The site on this target, a Nudix hydrolase domain-containing protein from flowering plants (Mesangiospermae), posed a problem of mixed charge. Acidic and basic side chains lay close together among a few tyrosines and leucines, so a binder residue that paired with one neighbour could repel the next. The structures and the binding outcomes drawn from them were computed, not measured.

Target sequence: MAVLVARQGRELQRYTSSGGRIVVGCIPYRVRGGEMEVLVITSQKGHGMMFPKGGWELDESMDEAARREALEEAGVRGETEPSLGCWYYKSRRYDKTYEGFMFPLRVTDELHQWPEMASRKRTWATVQQVMDGCQHGWMREALEQLVSRHAMMLQSAL

Starting minibinder, 65 residues with two helices: QPLLTDEEFRRFMPALEESVGKALDRAIAEARNSGASEALQRFLKELYHRVSKAFDRLEEAAEEQ

The two are predicted to dock like this:
């Protein structure tokens, strides 16, 4: 019989002190011709520009959650890389603060059919296009961290 | 047409989401601790997942108004 270890750390990890859920997302990316491109999606109403994200669920690690959201919302599979960090951001409607963790996801497969394809569009975009078009400051900051990490990795390989 | 007014979203939806989420968390924990069947545990997790996605959908729709 499984012991009720309250998972006190995990329960705390799923909610912020302000009562919001912990959100996990990813930046799906690829490198084409030496340039990084990232996969963005719309909201479920087909507007805006954002990265896949959703609430962290029981019985999954954060990187598993990131891959699940990528598949569900953007129809891609790939390999997660170490977390870019966490951000506290406010809901535009709820007067709540969320804590979001973002993971790079190097895309290995794009599916032609996926769970949310009827409501969301997906588009490969340049880093600059996201900086210009994404309304979510914390997502732009996460992208900056990814770009910086990759620039440092390229310098190390030389 | 909108599902709820802006005031209704701002006031009630976050509180409802928190209450429902915590209730489902407790149900999942109790099912595990009592040794409930694998089928029941999967059902509760799937329910949690579907409810969470529904709240996310409502929030996203409201943010675009």
């Amino acid at each position: 019989m499984a012991v009720l270890v309250a998972r006190q750390g995990r329960e705390l990890q799923r909610y912020t002190s302000s009562g919001g859920r912990i959100v996990v997302g990813c930046i799906p990316y690829r490198v084409r011709g030496g340039e990084m491109e990232v996969l963005v999606i719309t909201s479920q109403k087909g507007h805006g520009m954002m990265f896949p994200k959703g609430g962290w669920e029981l019985d999954e690690s954060m990187d598993e959650a990131a891959r699940r959201e990528a598949l569900e919302e953007a129809g891609v599979r790939g390999e997660t890389e170490p977390s870019l960090g966490c951000w506290y951001y406010k809901s535009r409607r709820y007067d709540k603060t969320y804590e979001g963790f973002m993971f790079p996801l190097r895309v290995t497969d794009e599916l032609h059919q996926w769970p949310e394809m009827a409501s969301r569009k997906r588009t490969w975009a340049t880093v600059q296009q996201v900086m210009d078009g994404c309304q979510h400051g914390w997502m732009r900051e996460a992208l900056e961290q990814l770009v910086s990490r990759h620039a440092m990795m390229l310098q190390s390989a030389l | 047409q909108p599902l709820l007014t802006d005031e209704e979203f701002r006031r009630f939806m976050p509180a409802l989401e928190e209450s429902v989420g915590k209730a489902l968390d407790r149900a999942i924990a109790e099912a595990r601790n009592s040794g409930a069947s694998e089928a029941l545990q999967r059902f509760l997790k799937e329910l949690y997942h579907r409810v969470s996605k529904a709240f996310d959908r409502l929030e996203e729709a409201a943010e675009e108004q």

Each round modified the incumbent, the best design so far, and was compared with it.

## Round 1: N33F, H49Y, E60L

Binder Asn33, on helix 1, grazed target Ala2. On helix 2, His49 hydrogen-bonded to target Glu57 and Glu72, while Glu60 paired with target Arg120 and the Gln44 backbone. With these substitutions, predicted binding suffered badly, and they were dropped. No reliable pose emerged; losing two sets of polar contacts was a possible cause.

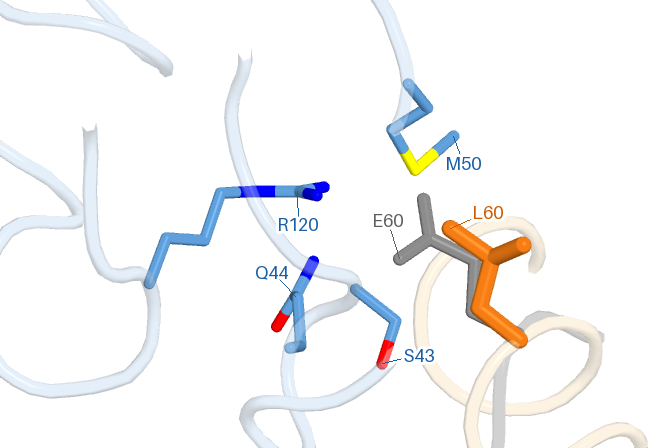
E60L laid onto the earlier pose, with the old side chain gray, the new one orange, and target Ser43, Gln44, Met50 and Arg120 blue. These views use one predicted model apiece and draw its polar contacts as dashes; the text counts only contacts that most of the models share.

## Round 2: S52D

Binder Ser52, on helix 2, hydrogen-bonded to target Arg21. The S52D variant was predicted to bind far worse and was discarded. It could not be placed confidently, but a carboxylate here may have been repelled by target Glu57.

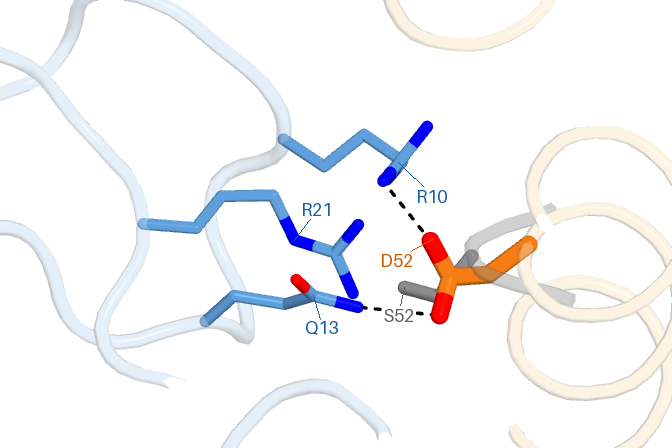
S52D with target Arg10, Gln13 and Arg21.

## Round 3: H49R, Q65E

Binder His49 bridged target Glu57 and Glu72, and the terminal Gln65 brushed target Lys45 and Arg93. The effect on predicted binding was negative, so the starting design stayed. The pose was uncertain; perhaps arginine, despite its complementary charge, could not reproduce histidine's geometry.

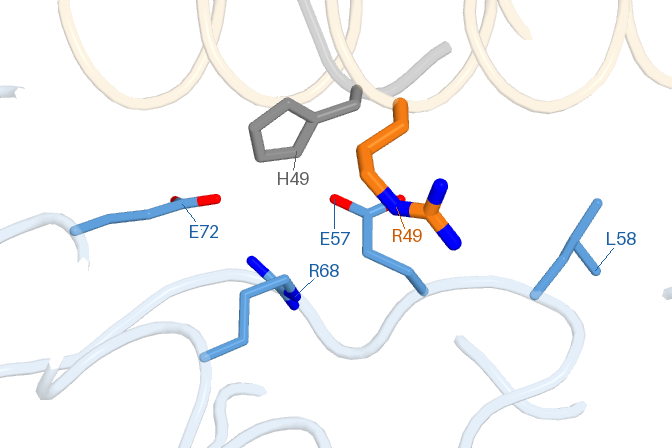
H49R with target Glu57, Leu58, Arg68 and Glu72.

## Round 4: E17Y, D25A

On binder helix 1, Glu17 formed a salt bridge with target Arg21, while Asp25 paired with target Arg14 and hydrogen-bonded to Tyr15. With both substitutions in place, the binder was expected to bind better and became the incumbent. Tyr17 lay against target Tyr15 and Arg21, and Ala25 against target Leu58, suggesting that this patch preferred packing to charge pairs.

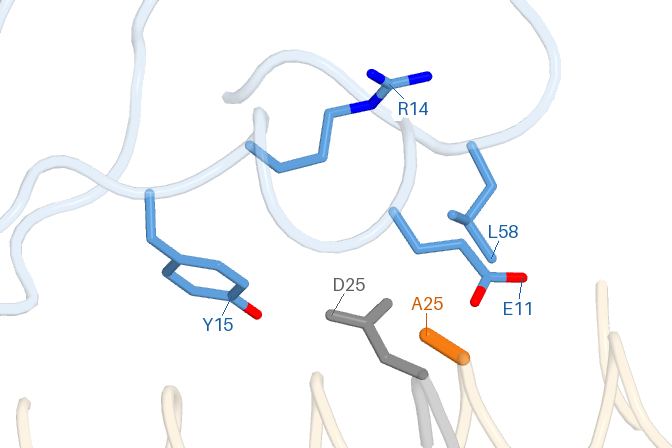
D25A with target Glu11, Arg14, Tyr15 and Leu58.

## Round 5: A29D

Binder Ala29, on helix 1, had no lasting target contact. In the A29D variant, the modelled interaction was strengthened, and the substitution was kept. Asp29 rested against target Arg10 in a salt bridge, probably adding an anchor where alanine offered none.

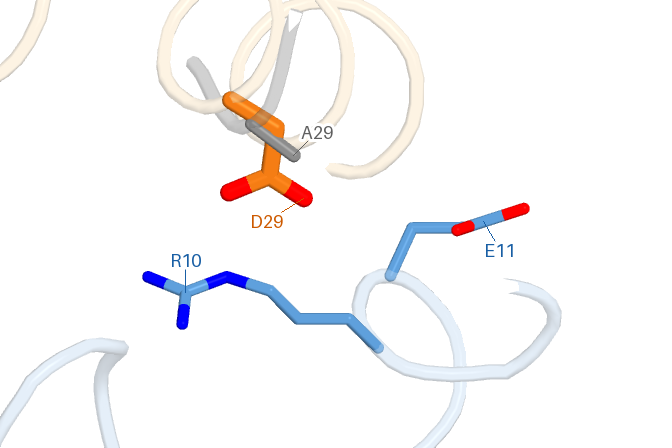
A29D with target Arg10 and Glu11.

## Round 6: K22E, R26E, Y48R

On binder helix 1, Lys22 lay across target Glu11, Leu12 and Tyr15, and Arg26 paired with target Glu11. Tyr48, on helix 2, covered target Glu57 and Leu58. In the computed complex, the variant bound far less favorably than the incumbent and was dropped. The pose shifted, with Arg48 reaching target Leu12 and Asp59. Neither new glutamate held a contact, possibly through repulsion from target Glu11.

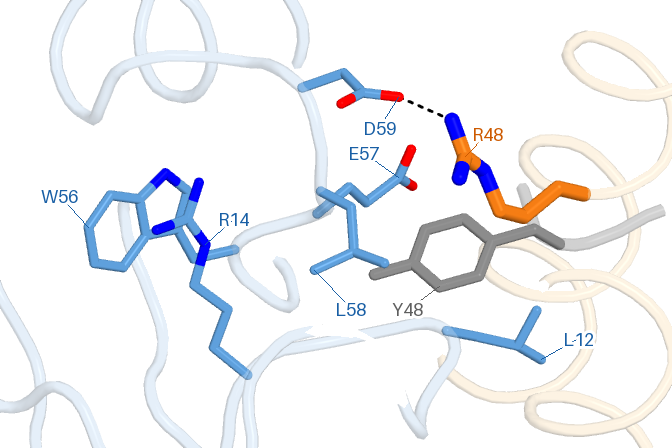
Y48R with target Leu12, Glu57, Leu58 and Asp59.

## Round 7: P14A

Binder Pro14, on helix 1, rested on target Tyr94. With P14A, predicted binding was essentially unaffected, and proline stayed. Alanine touched the same ring, so either small nonpolar residue seemed sufficient.

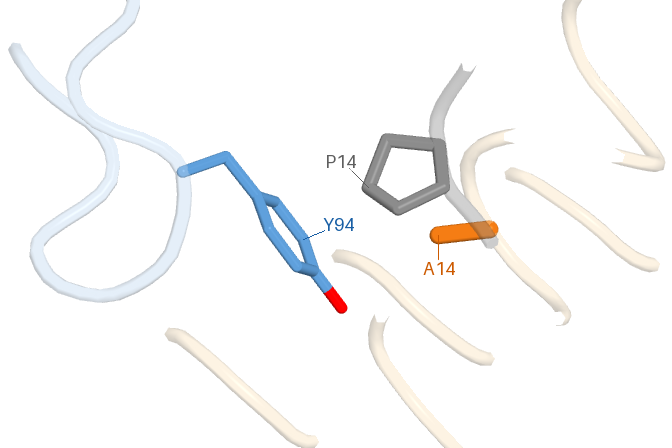
P14A with target Tyr94.

## Round 8: D29A, R57F

Binder Asp29 paired with target Arg10, and Arg57, on helix 2, hydrogen-bonded to target Gln44. This variant was predicted to bind worse and was set aside. Phe57 still touched target Gln44, without the hydrogen bond, and Ala29 lost the salt bridge. Undoing round 5 could have explained the decline, leaving the cost of R57F unclear.

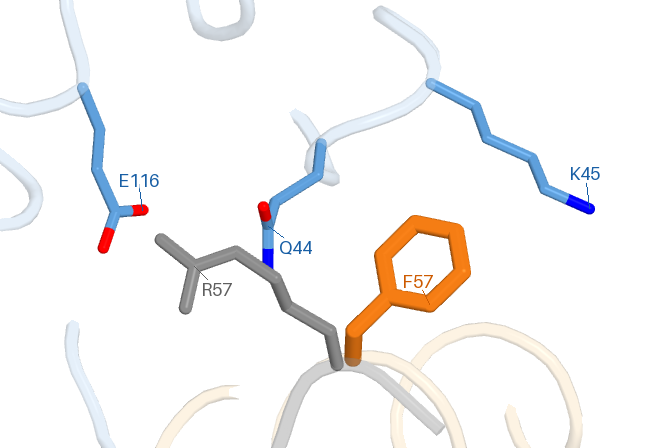
R57F with target Gln44, Lys45 and Glu116.

## Round 9: R10G, R32E, L58I

The binder's Arg10 (helix 1) and Leu58 (helix 2) only skimmed the target around Tyr94. Its Arg32 (helix 1) paired with target Asp59 but sat near target Arg10. The effect on computed binding was roughly neutral, and the incumbent stood. Glu32 paired with target Arg10 but sat near target Asp59, apparently an even trade.

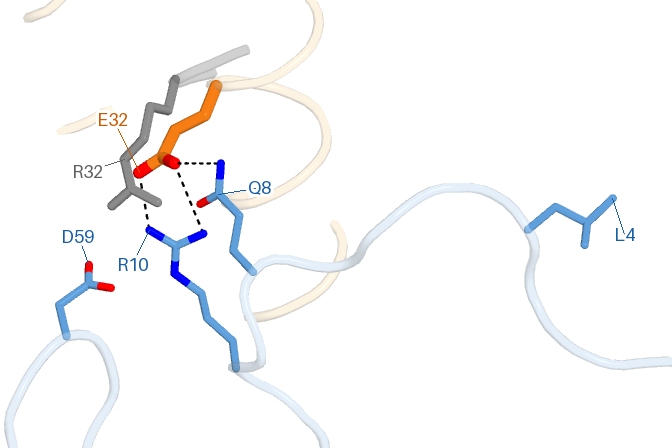
R32E with target Leu4, Gln8, Arg10 and Asp59.

## Round 10: R26E, D29E

Binder Arg26 and Asp29 formed salt bridges with target Glu11 and Arg10, respectively. With both replaced, the binder was expected to bind worse and was not kept. Glu26 found no stable partner, and Glu29 turned to target Arg7, which probably did not repay the lost pairings.

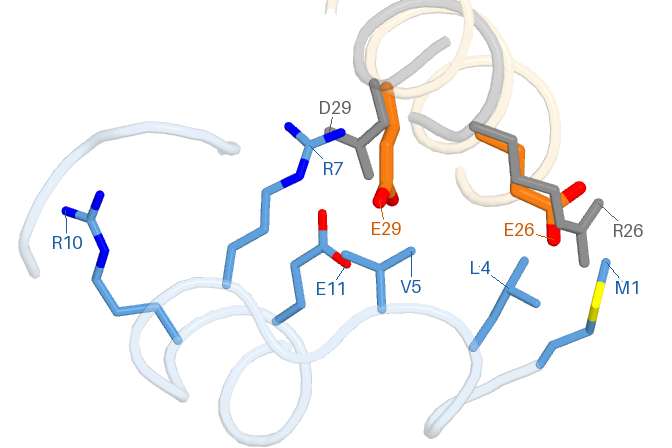
D29E and R26E with target Arg7, Arg10 and Glu11.

## Round 11: D29E, E60D

Binder Asp29 held target Arg10, while Glu60 contacted target Ser43, Gln44, Met50 and Arg120. In this variant, the modelled interaction was weakened, and the incumbent remained. Glu29 made no lasting contact, and Asp60 lost the packing against target Met50. Since both charges were conserved, side-chain length likely mattered at one or both positions.

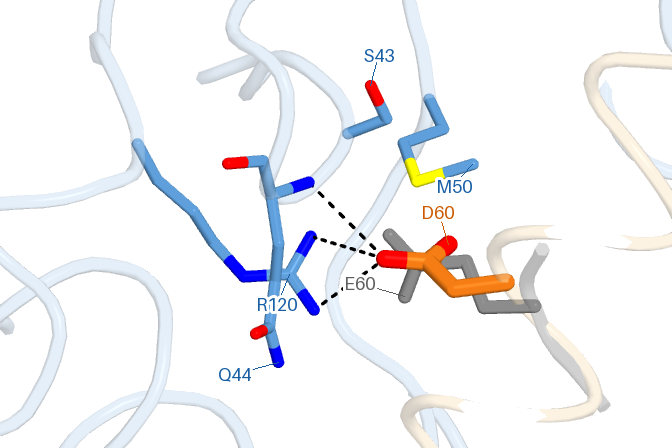
E60D with target Ser43, Gln44, Met50 and Arg120.

## Round 12: I28W, Y48W, R57E

Binder Ile28, on helix 1, grazed target Leu58; Tyr48 covered target Glu57 and Leu58; and Arg57 hydrogen-bonded to target Gln44. In the computed complex, the variant bound much less favorably than the incumbent and was discarded. Both tryptophans packed around target Leu58, but binder Glu57 lacked the hydrogen bond, and binder Asp29 and Arg32 lost their salt bridges. The added bulk may have displaced those pairs.

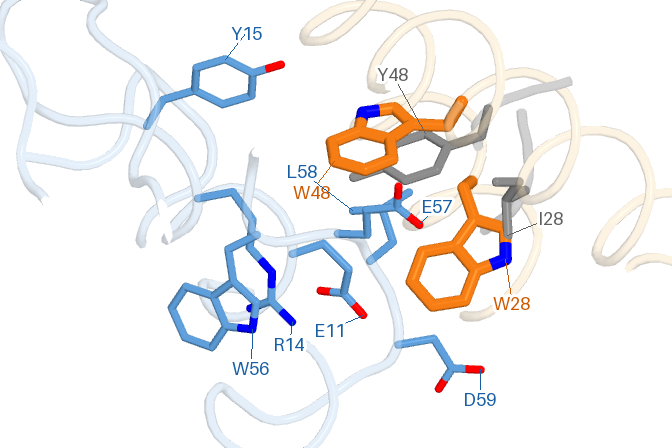
Y48W and I28W with target Trp56, Glu57, Leu58 and Asp59.

## Round 13: A25D

Binder Ala25 now sat against target Glu11. On the return to aspartate, predicted binding suffered, so alanine stayed. Asp25 regained its salt bridge with target Arg14, but the cost of shedding water beside an acidic neighbour may have outweighed it. This isolated a benefit from one half of round 4.

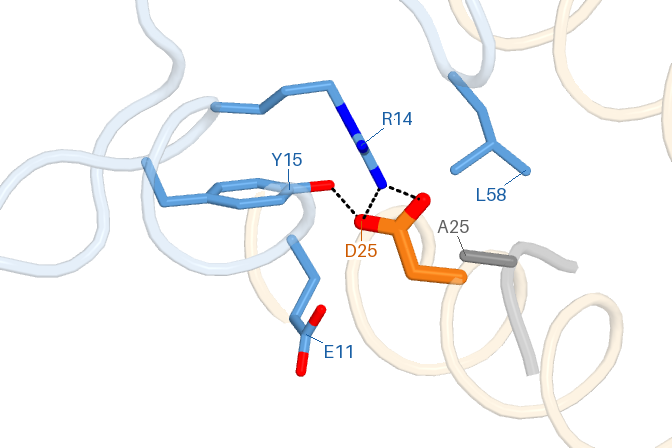
A25D with target Glu11, Arg14, Tyr15 and Leu58.

## Round 14: A23G, N33D, R50I

Binder Ala23 (helix 1) and Arg50 (helix 2) had no regular target partners, and Asn33 only brushed target Arg7. The variant was predicted to bind better and became the incumbent. None of the new residues held a target contact, although elsewhere binder Asp6 gained a salt bridge with target Arg93 and binder Phe9 met target Tyr94. Direct contacts did not explain the gain, and no single substitution could be credited.

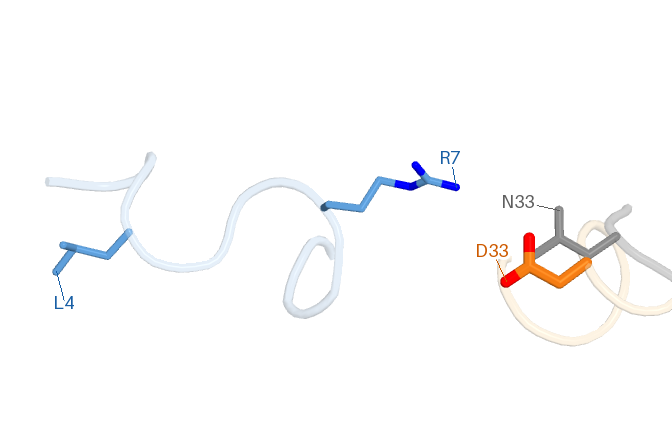
N33D with target Leu4 and Arg7.

## Round 15: Y17V, G21L, Y48H

Binder Tyr17 lay against target Tyr15 and Arg21 and hydrogen-bonded to target Tyr98. Gly21, a turn along helix 1, grazed target Tyr15, and Tyr48 covered target Glu57 and Leu58. The effect on predicted binding was strongly negative, and the variant was dropped. In a shifted pose, Val17 lost contact, Leu21 made little, and His48 kept only target Leu58. Reduced aromatic packing was a plausible cause.

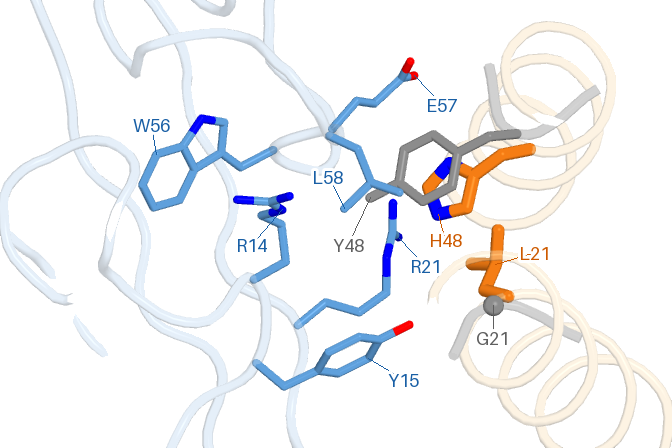
Y48H and G21L with target Tyr15, Arg21, Glu57 and Leu58.

## Round 16: E59F

Binder Glu59, on helix 2, paired with target Arg21 and leaned on target Tyr98. With E59F in place, the binder was expected to bind worse, so glutamate stayed. Phe59 packed against target Arg21, Tyr94 and Tyr98. That apparently did not offset losing the salt bridge and binder Tyr17's hydrogen bond to target Tyr98.

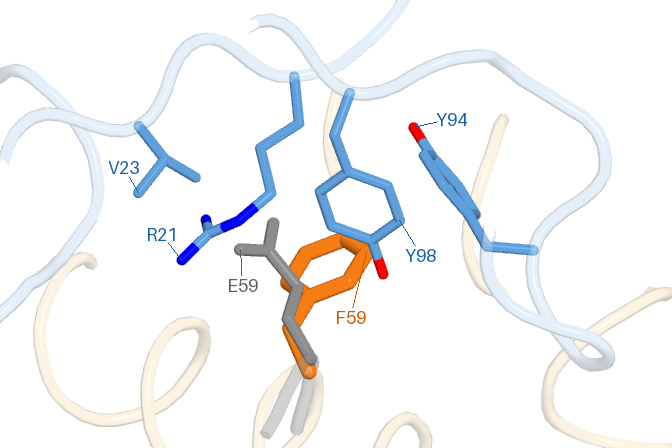
E59F with target Arg21, Val23, Tyr94 and Tyr98.

## Round 17: K45Y, R57Y, E59V

On binder helix 2, Lys45 paired with target Asp59, Arg57 hydrogen-bonded to target Gln44, and Glu59 paired with target Arg21. In this variant, the modelled interaction was greatly weakened, and the incumbent stood. Tyr45 hydrogen-bonded to target Glu57, while Tyr57 and Val59 merely packed against target Gln44 and Tyr98, respectively. The combined loss of the original polar links probably contributed.

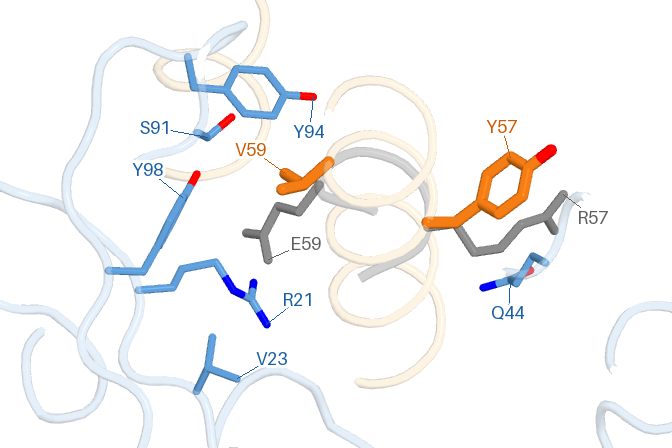
E59V and R57Y with target Arg21, Gln44, Tyr94 and Tyr98.

## The resulting design

The best design came from round 14 and carried E17Y, A23G, D25A, A29D, N33D and R50I. It was predicted to bind far better than the start, with a confidently modelled interface.

Final sequence: QPLLTDEEFRRFMPALYESVGKGLARAIDEARDSGASEALQRFLKELYHIVSKAFDRLEEAAEEQ

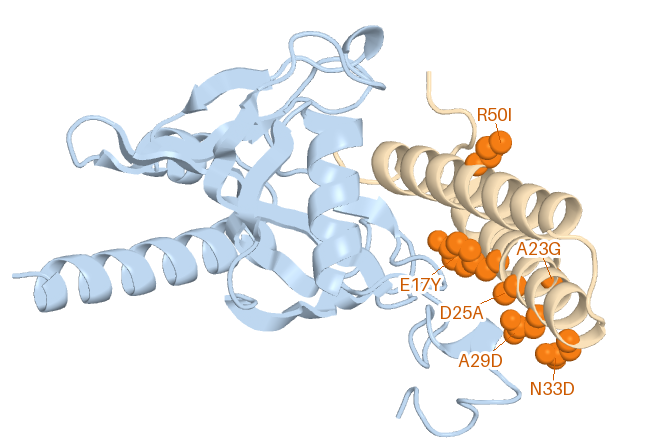
The final complex, with the target pale blue, the binder pale orange, and side chains that differ from the start as orange spheres.

## What the predictions favored

On binder helix 1, the predictions favored tyrosine at 17 against target Tyr15 and Arg21, a small neutral residue at 25, and aspartate at 29 for target Arg10. Position 14 accepted proline or alanine, and 32 appeared to tolerate either charge.

On helix 2, they favored neutral Ser52 and acidic Glu59 by target Arg21. Evidence for keeping binder Lys45, Tyr48, His49, Arg57 and Glu60 came only from combined substitutions. Binder Lys53, among target Glu69, Glu72, Glu73 and Glu116, and binder Asp56, paired with target Arg21, looked central but were never varied.

The models disfavored aspartate at binder positions 25 and 52 and a hydrophobic replacement at 59. Less certainly, they disfavored acids at 22 and 26 facing target Glu11, the longer glutamate at 29, and tryptophans at 28 and 48.